# Ranking nanobody variants against the monooxygenase ycnE

The target is monooxygenase ycnE from Legionella: MITVFATLTAKAGRESEVKEALLALVKPTRQESGCIEYHFYQGQDNPCEFVCFEKWESRAHLDQHRQANHLRACLAKIEIWLGKPVTMIISDKISA

The starting binder is a nanobody, numbered sequentially along its chain: EVQLVESGGGVVQPGGSLRLSCAASGFTLSEVSMYWYRQAAGIERELIASIDPEGEIVYVDSVKGRFTISRDNSENTMYLQMNSLRAEDTGLYYCAKDRPLTPGDNTSGSIENKVWGQGTLVTVSS

Folding the sequences together gives this model.
Amino acid sequence: MITVFATLTAKAGRESEVKEALLALVKPTRQESGCIEYHFYQGQDNPCEFVCFEKWESRAHLDQHRQANHLRACLAKIEIWLGKPVTMIISDKISA
Amino acid sequence: EVQLVESGGGVVQPGGSLRLSCAASGFTLSEVSMYWYRQAAGIERELIASIDPEGEIVYVDSVKGRFTISRDNSENTMYLQMNSLRAEDTGLYYCAKDRPLTPGDNTSGSIENKVWGQGTLVTVSS
């Protein structure tokens, strides 16, 4: 089981465009093999900040997701509205 | 072998026009997202325009209405028509495509996630 946190930062004034594009990812991603959880969050104090919380059955499922057309198309489309690269942290839960 | 070759840069007066070309080899340009970046001296490359396989185009606000991206699939070439050029448009212009991500990649949409040409210089001088 793989836990992922991805961070996206919209340019000021572009947070609505980024939000719309990210929400369009939810249904296709949840239909992918091995997707356990897929949720987007927007910062309350800074609405340009977005976090995706993801759980995948395996590293191979995550790698397959990263090659998925709906993800690649979304990332290419929104890149111009982002203030910095999308980052991700592949994580293990360290608390019980 | 994947290659991107930019051309068409030069020196123009403010208000002038240039058309840049990005000739692609080793892949079919119309099957992937393609990008134009520019780099002013002492600054990181900035994304200015993109086109996806379906022909959807996005521009940064600073060039919208002045620059037009297009492609000619029979020549496997992307273009950037630049009109109403300003001094701040001076820089080295690159075309790019995304490279495949590997398991070790922890970012996407970054300069390190691109395959680049060598660039073509545009100088807008008063």
């Amino acid at each position: 089981m793989i836990t992922v946190f991805a961070t996206l930062t919209a340019k000021a004034g572009r947070e609505s465009e980024v939000k719309e594009a990210l929400l369009a990812l939810v249904k296709p991603t949840r239909q992918e093999s091995g997707c356990i959880e897929y949720h987007f969050y927007q910062g309350q104090d800074n609405p340009c900040e977005f976090v995706c919380f993801e759980k995948w059955e395996s590293r191979a499922h995550l790698d397959q997701h990263r090659q998925a057309n709906h993800l690649r198309a979304c990332l290419a489309k929104i890149e111009i509205w982002l203030g910095k690269p999308v980052t991700m942290i592949i994580s293990d839960k360290i608390s019980a | 072998e994947v290659q991107l070759v930019e051309s068409g840069g030069g020196v123009v007066q403010p208000g002038g026009s240039l058309r840049l070309s990005c000739a692609a080899s080793g892949f079919t340009l119309s099957e992937v997202s393609m990008y134009w970046y520019r780099q002013a001296a002492g600054i990181e490359r900035e994304l200015i325009a993109s086109i996806d396989p379906e022909g959807e185009i996005v521009y940064v606000d600073s060039v919208k209405g002045r620059f037009t991206i297009s492609r000619d699939n029979s020549e496997n070439t992307m273009y950037l028509q630049m009109n109403s050029l300003r001094a701040e448009d001076t820089g080295l212009y690159y075309c790019a495509k995304d490279r495949p991500l590997t398991p070790g990649d922890n970012t996407s949409g970054s300069i390190e996630n691109k395959v680049w040409g060598q660039g073509t210089l545009v100088t807008v001088s008063s």

All structures and binding outcomes here are computed predictions, with no measurements behind them.

## 1. Y59F/D105Y/S108N

In the starting binder, Y59 grazes target I80, while D105 and S108 form backbone hydrogen bonds with target R66 and V86, respectively. The variant bearing Y59F/D105Y/S108N is predicted to stick less well than the start, which remains the running best. It has no reliable modelled pose, and no single change can be blamed.

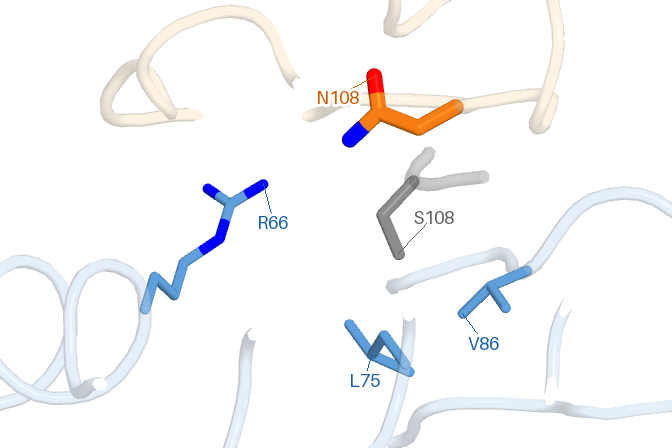
S108N is shown with target R66, L75 and V86, with the old side chain gray, the new one orange and target residues blue. Only one of the repeated predictions is pictured each time, with dashes for its possible hydrogen bonds; the text counts only contacts that most of the models share.

## 2. V58A/P103D/N106L

Binder V58 rests against target I80, and P103 and N106 make backbone hydrogen bonds to target R59 and M88. The predicted effect of V58A/P103D/N106L on binding is unfavorable. The variant cannot be placed with confidence, so contacts offer no explanation.

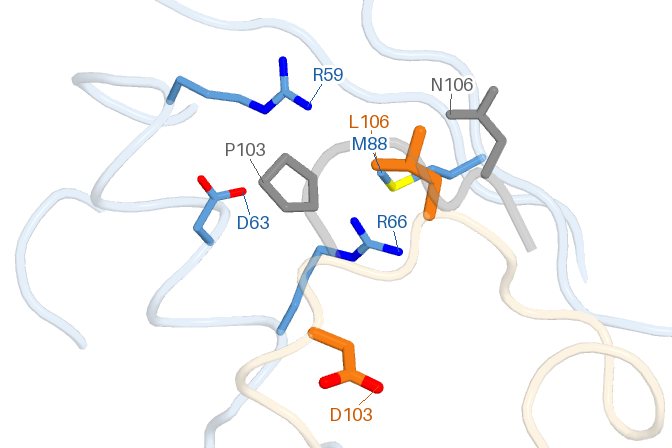
N106L and P103D are overlaid on the earlier pose, beside target R59, D63, R66 and M88.

## 3. G109T

G109, in the binder's CDR3 loop, lightly touches target E79 and P85. With G109T, predicted binding deteriorates. No dependable pose emerges. With its present neighbors, this position may need glycine's flexibility or small size.

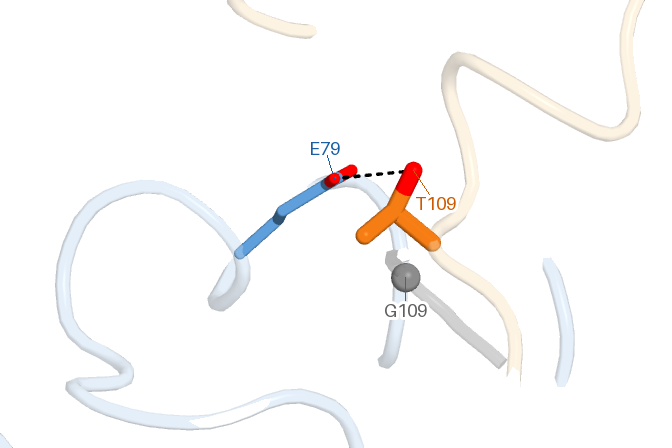
G109T is shown with target E79.

## 4. P103V

Binder P103, also in CDR3, makes a backbone hydrogen bond to target R59. The P103V variant is predicted to underperform the running best. Its contacts are uncertain, but proline restricts the backbone and may help shape the loop for that bond.

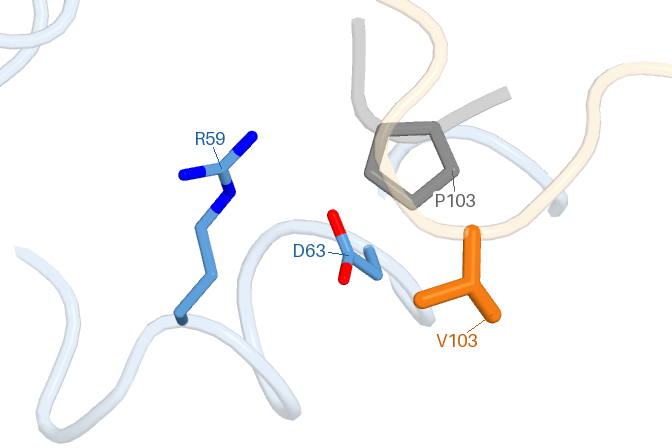
P103V is overlaid on the earlier pose, beside target R59 and D63.

## 5. S33D

S33, in the binder's CDR1, brushes A76 on a target helix. For S33D, the computed verdict is unfavorable. The pose is unresolved, though a carboxylate could be costly to shield from water beside a nonpolar alanine.

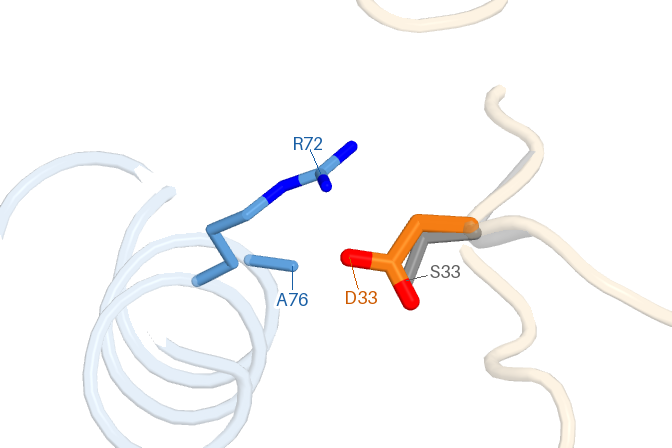
S33D is overlaid on the earlier pose, beside target R72 and A76.

## 6. Y35L/V58L/G109N

Binder Y35 and V58 lie against target A76 and I80, and G109 skims target E79 and P85. The binder bearing Y35L/V58L/G109N is expected to hold the target less well than the running best. There is no trustworthy pose to help separate the three effects.

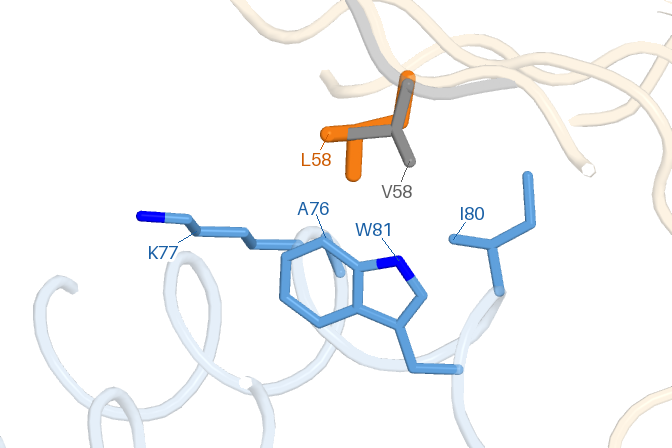
V58L is overlaid on the earlier pose, beside target A76, K77, I80 and W81.

## 7. G109L

This change puts leucine in place of binder G109, which only just reaches target E79 and P85. Its modelled effect on binding is unfavorable. No clear pose results. As with threonine, the loop in its current form may struggle to accommodate a side chain here.

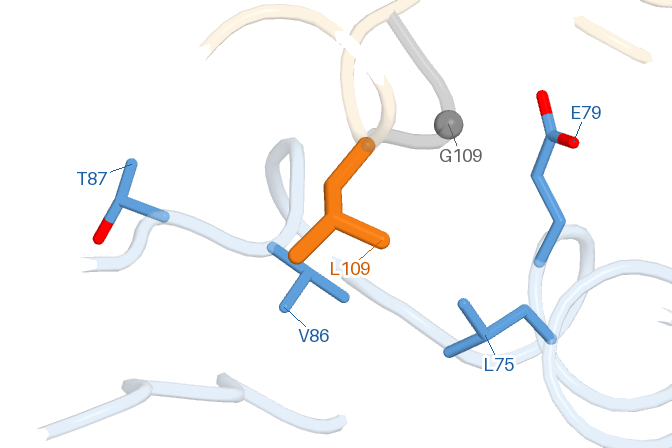
G109L is overlaid on the earlier pose, beside target L75, E79, V86 and T87.

## 8. E56M/D105E/T107A

Binder E56 forms a salt bridge with target K77, D105 makes a backbone hydrogen bond to target R66, and T107 grazes target P85, V86 and T87. With E56M/D105E/T107A, computed binding weakens. The new contacts are unknown. Methionine cannot keep the salt bridge, which is one possible cause.

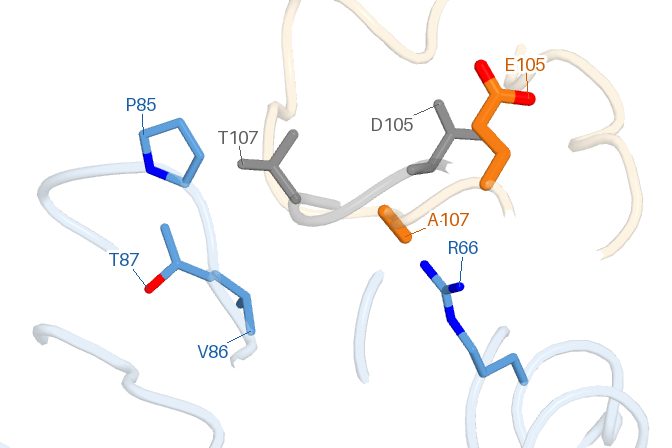
T107A and D105E are overlaid on the earlier pose, beside target R66, P85, V86 and T87.

## 9. S110L

Binder S110 sits against P85 in a target loop. The S110L variant falls behind the running best, still the starting design, in predicted binding. It finds no convincing pose, perhaps because leucine is too bulky for this spot.

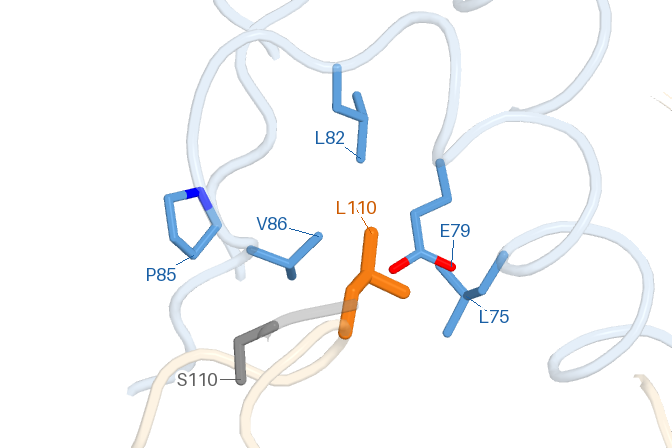
S110L is shown with target L75, E79, L82, P85 and V86.

## 10. P53L

P53, in the binder's CDR2, has no consistent contact with the target. The computed call on P53L is strongly favorable, and this variant becomes the running best. L53 packs against target N69, R72 and A73, and neighboring binder E54 also gains contact with A73. Leucine probably reaches helix surface that proline cannot, and removing the ring may let CDR2 settle closer.

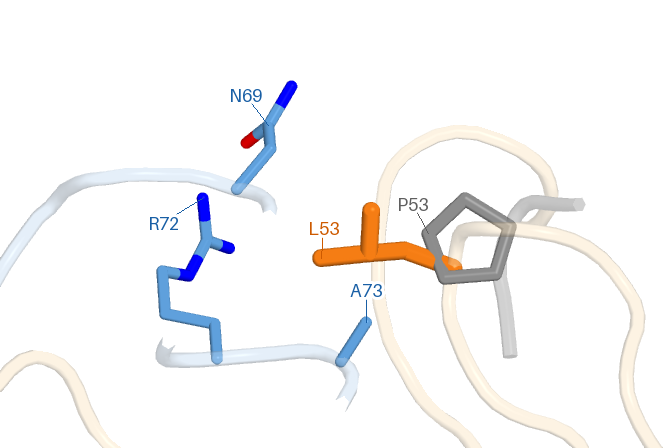
P53L is shown with target N69, R72 and A73, with the old binder laid onto the new pose.

## 11. D52N

The adjacent binder residue, D52, rests on target A73. The binder bearing D52N is predicted to stick better than the running best, and the change is carried forward. N52 keeps the packing and adds a hydrogen bond to the backbone of A73. The likely reason is that an amide can donate a hydrogen bond to a carbonyl, which the similarly sized carboxylate cannot.

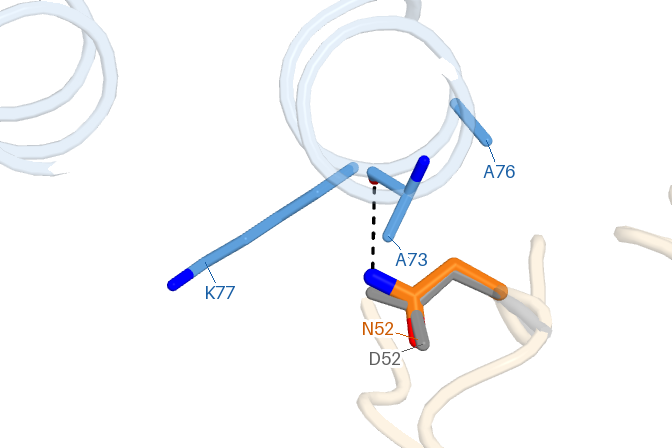
D52N is shown with target A73, A76 and K77.

## 12. S108L/G109T/S110G

Binder S108 pairs backbone to backbone with V86 on a target strand, G109 brushes target E79 and P85, and S110 leans on P85. The predicted effect of S108L/G109T/S110G is favorable, and all three changes join the running best.

L108 keeps the backbone bond and packs against target L75 and V86. T109 contacts target L75, E79 and V86 and hydrogen-bonds to the V86 backbone, while G110 makes a backbone hydrogen bond to E79. Elsewhere, binder S50 gains a hydrogen bond to the target A76 backbone, D98 a salt bridge with target R72, and T107 contact with target P85.

G109T alone is unfavorable in variant 3, so context matters. Glycine at 110 may restore flexibility given up at 109, but CDR2 also differs now, and no single change can take the credit.

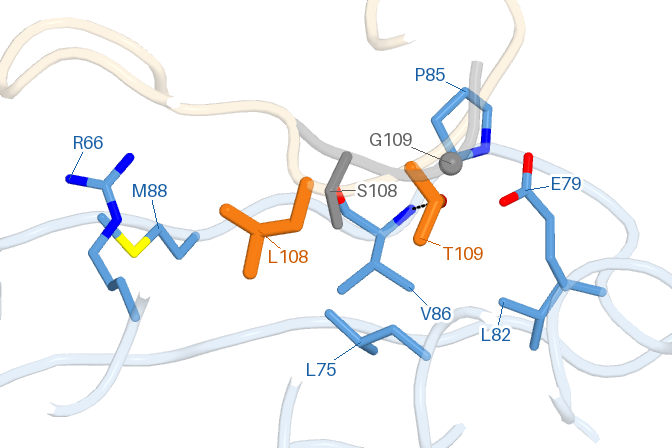
S108L and G109T are shown with target R66, L75, E79, L82, P85, V86 and M88.

## 13. S33N/V58A/N106T

Binder S33 now skims target R72, A73 and A76, V58 nestles against target K77, I80 and W81, and N106 pairs with the target M88 backbone. With S33N/V58A/N106T, predicted binding holds about steady, and the running best stays.

N33 hydrogen-bonds to the target R72 backbone and packs against A76, T106 keeps its pairing, and binder P103 gains contact with target D63. However, A58 scarcely reaches target K77 and I80, and the binder's S50 hydrogen bond and D98 salt bridge disappear. Gains and losses plausibly cancel.

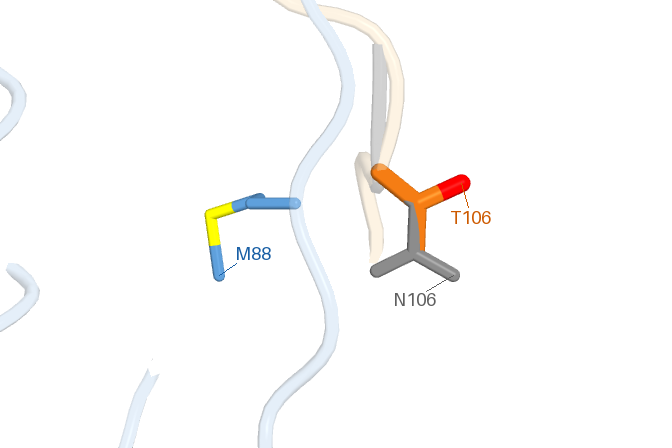
N106T is shown with target M88.

## 14. E56Q/L101T/T109Y

Binder E56 pairs its charge with target K77, L101 lies on target R66, and T109 fits against target L75, E79 and V86. The E56Q/L101T/T109Y variant is predicted to underperform the running best by a wide margin.

Q56 and T101 retain only glancing contacts. Y109 leaves target L75 and reaches target L82, K84 and P85. Binder T102 and L108 lose their backbone hydrogen bonds to target R66 and V86, and T107 loses its packing on target P85. The lost charge pair, reduced packing and a loop displaced by tyrosine could all contribute.

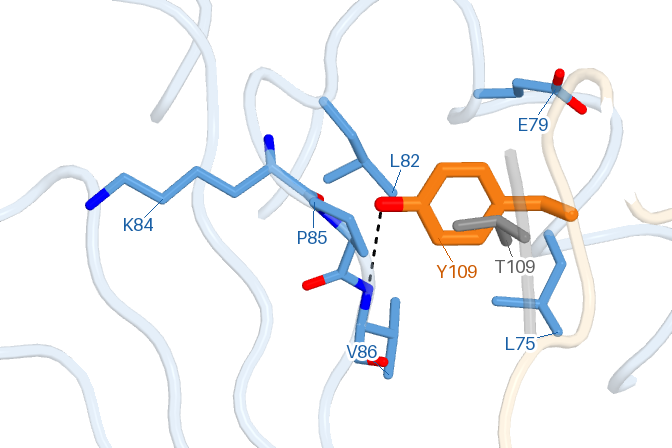
T109Y is shown with target L75, E79, L82, K84, P85 and V86.

## 15. V58W/P103Y/T109S

Binder V58 contacts target K77, I80 and W81, P103 bonds through its backbone to target R59, and T109 touches target L75, E79 and V86. The computed verdict on V58W/P103Y/T109S is strongly unfavorable.

W58 keeps valine's partners, and Y103 lies against target R59 and I90 without the hydrogen bond. S109 holds only target V86, and binder L108 also loses target L75. Binder S50 loses its hydrogen bond, and E56 its packing on target K77. Threonine's methyl group may support packing around L75, though this variant does not isolate it.

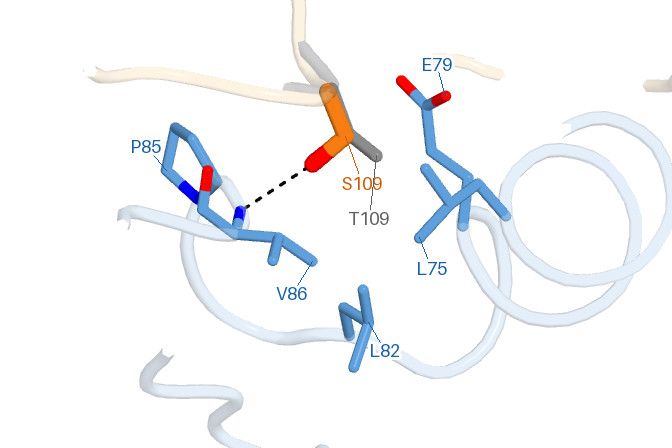
T109S is shown with target L75, E79, L82, P85 and V86.

## 16. N106T

Binder N106 shares a main-chain hydrogen bond with target M88. The binder bearing N106T alone is expected to stick about as well as the running best, which is retained. T106 preserves the bond, probably because it needs no particular side chain. Binder L101 and P103 add backbone hydrogen bonds to target Q67 and R66, and P103 touches target D63, without a clear predicted benefit.

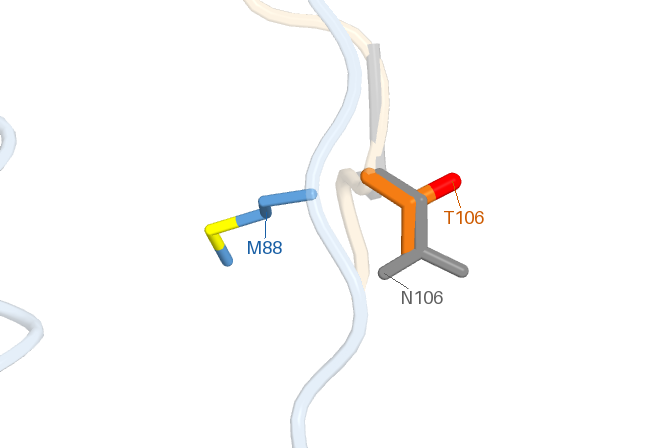
N106T is shown beside target M88.

## 17. V58W

Binder V58, in CDR2, sits against target K77, I80 and W81. The predicted effect of V58W alone is unfavorable. W58 touches the same residues, but binder S50 loses its bond to the target A76 backbone and E56 its packing on target K77. The large ring probably pushes nearby CDR2 residues off the helix, which may also explain part of the decline in variant 15.

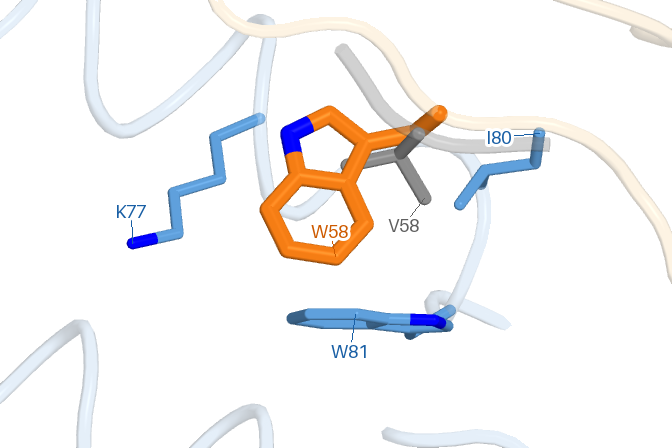
V58W is shown with target K77, I80 and W81.

## What this target wants from a binder

The best design overall is variant 12, which carries D52N/P53L/S108L/G109T/S110G and is predicted to bind far better than the start: EVQLVESGGGVVQPGGSLRLSCAASGFTLSEVSMYWYRQAAGIERELIASINLEGEIVYVDSVKGRFTISRDNSENTMYLQMNSLRAEDTGLYYCAKDRPLTPGDNTLTGIENKVWGQGTLVTVSS

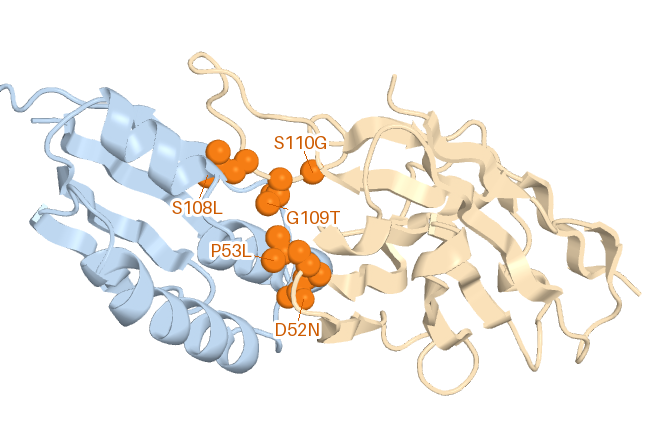
The final complex is shown with the target pale blue, the binder pale orange and side chains that differ from the start as orange spheres.

Along the target's helical surface from N69 to W81, the predictions favor a hydrogen-bond donor at binder position 52 and leucine at 53. The best design also keeps an acidic residue at 56 facing target K77 and a compact nonpolar one at 58. Binder Y35, L47 and V60 supply packing, Y37 and K114 engage target E79, and D61 pairs with target R14, although none of these supporting residues is varied alone.

Along the target strand at V86 to M88, the predictions favor backbone pairing through binder 106 and 108. Either asparagine or threonine serves at 106. Leucine, threonine and glycine at 108 to 110 are favored as a set, covering target L75, E79 and V86.

The predictions argue against tryptophan at binder 58, aspartate at 33, valine in place of P103, leucine at 110, and threonine or leucine at 109 in the otherwise unchanged starting binder.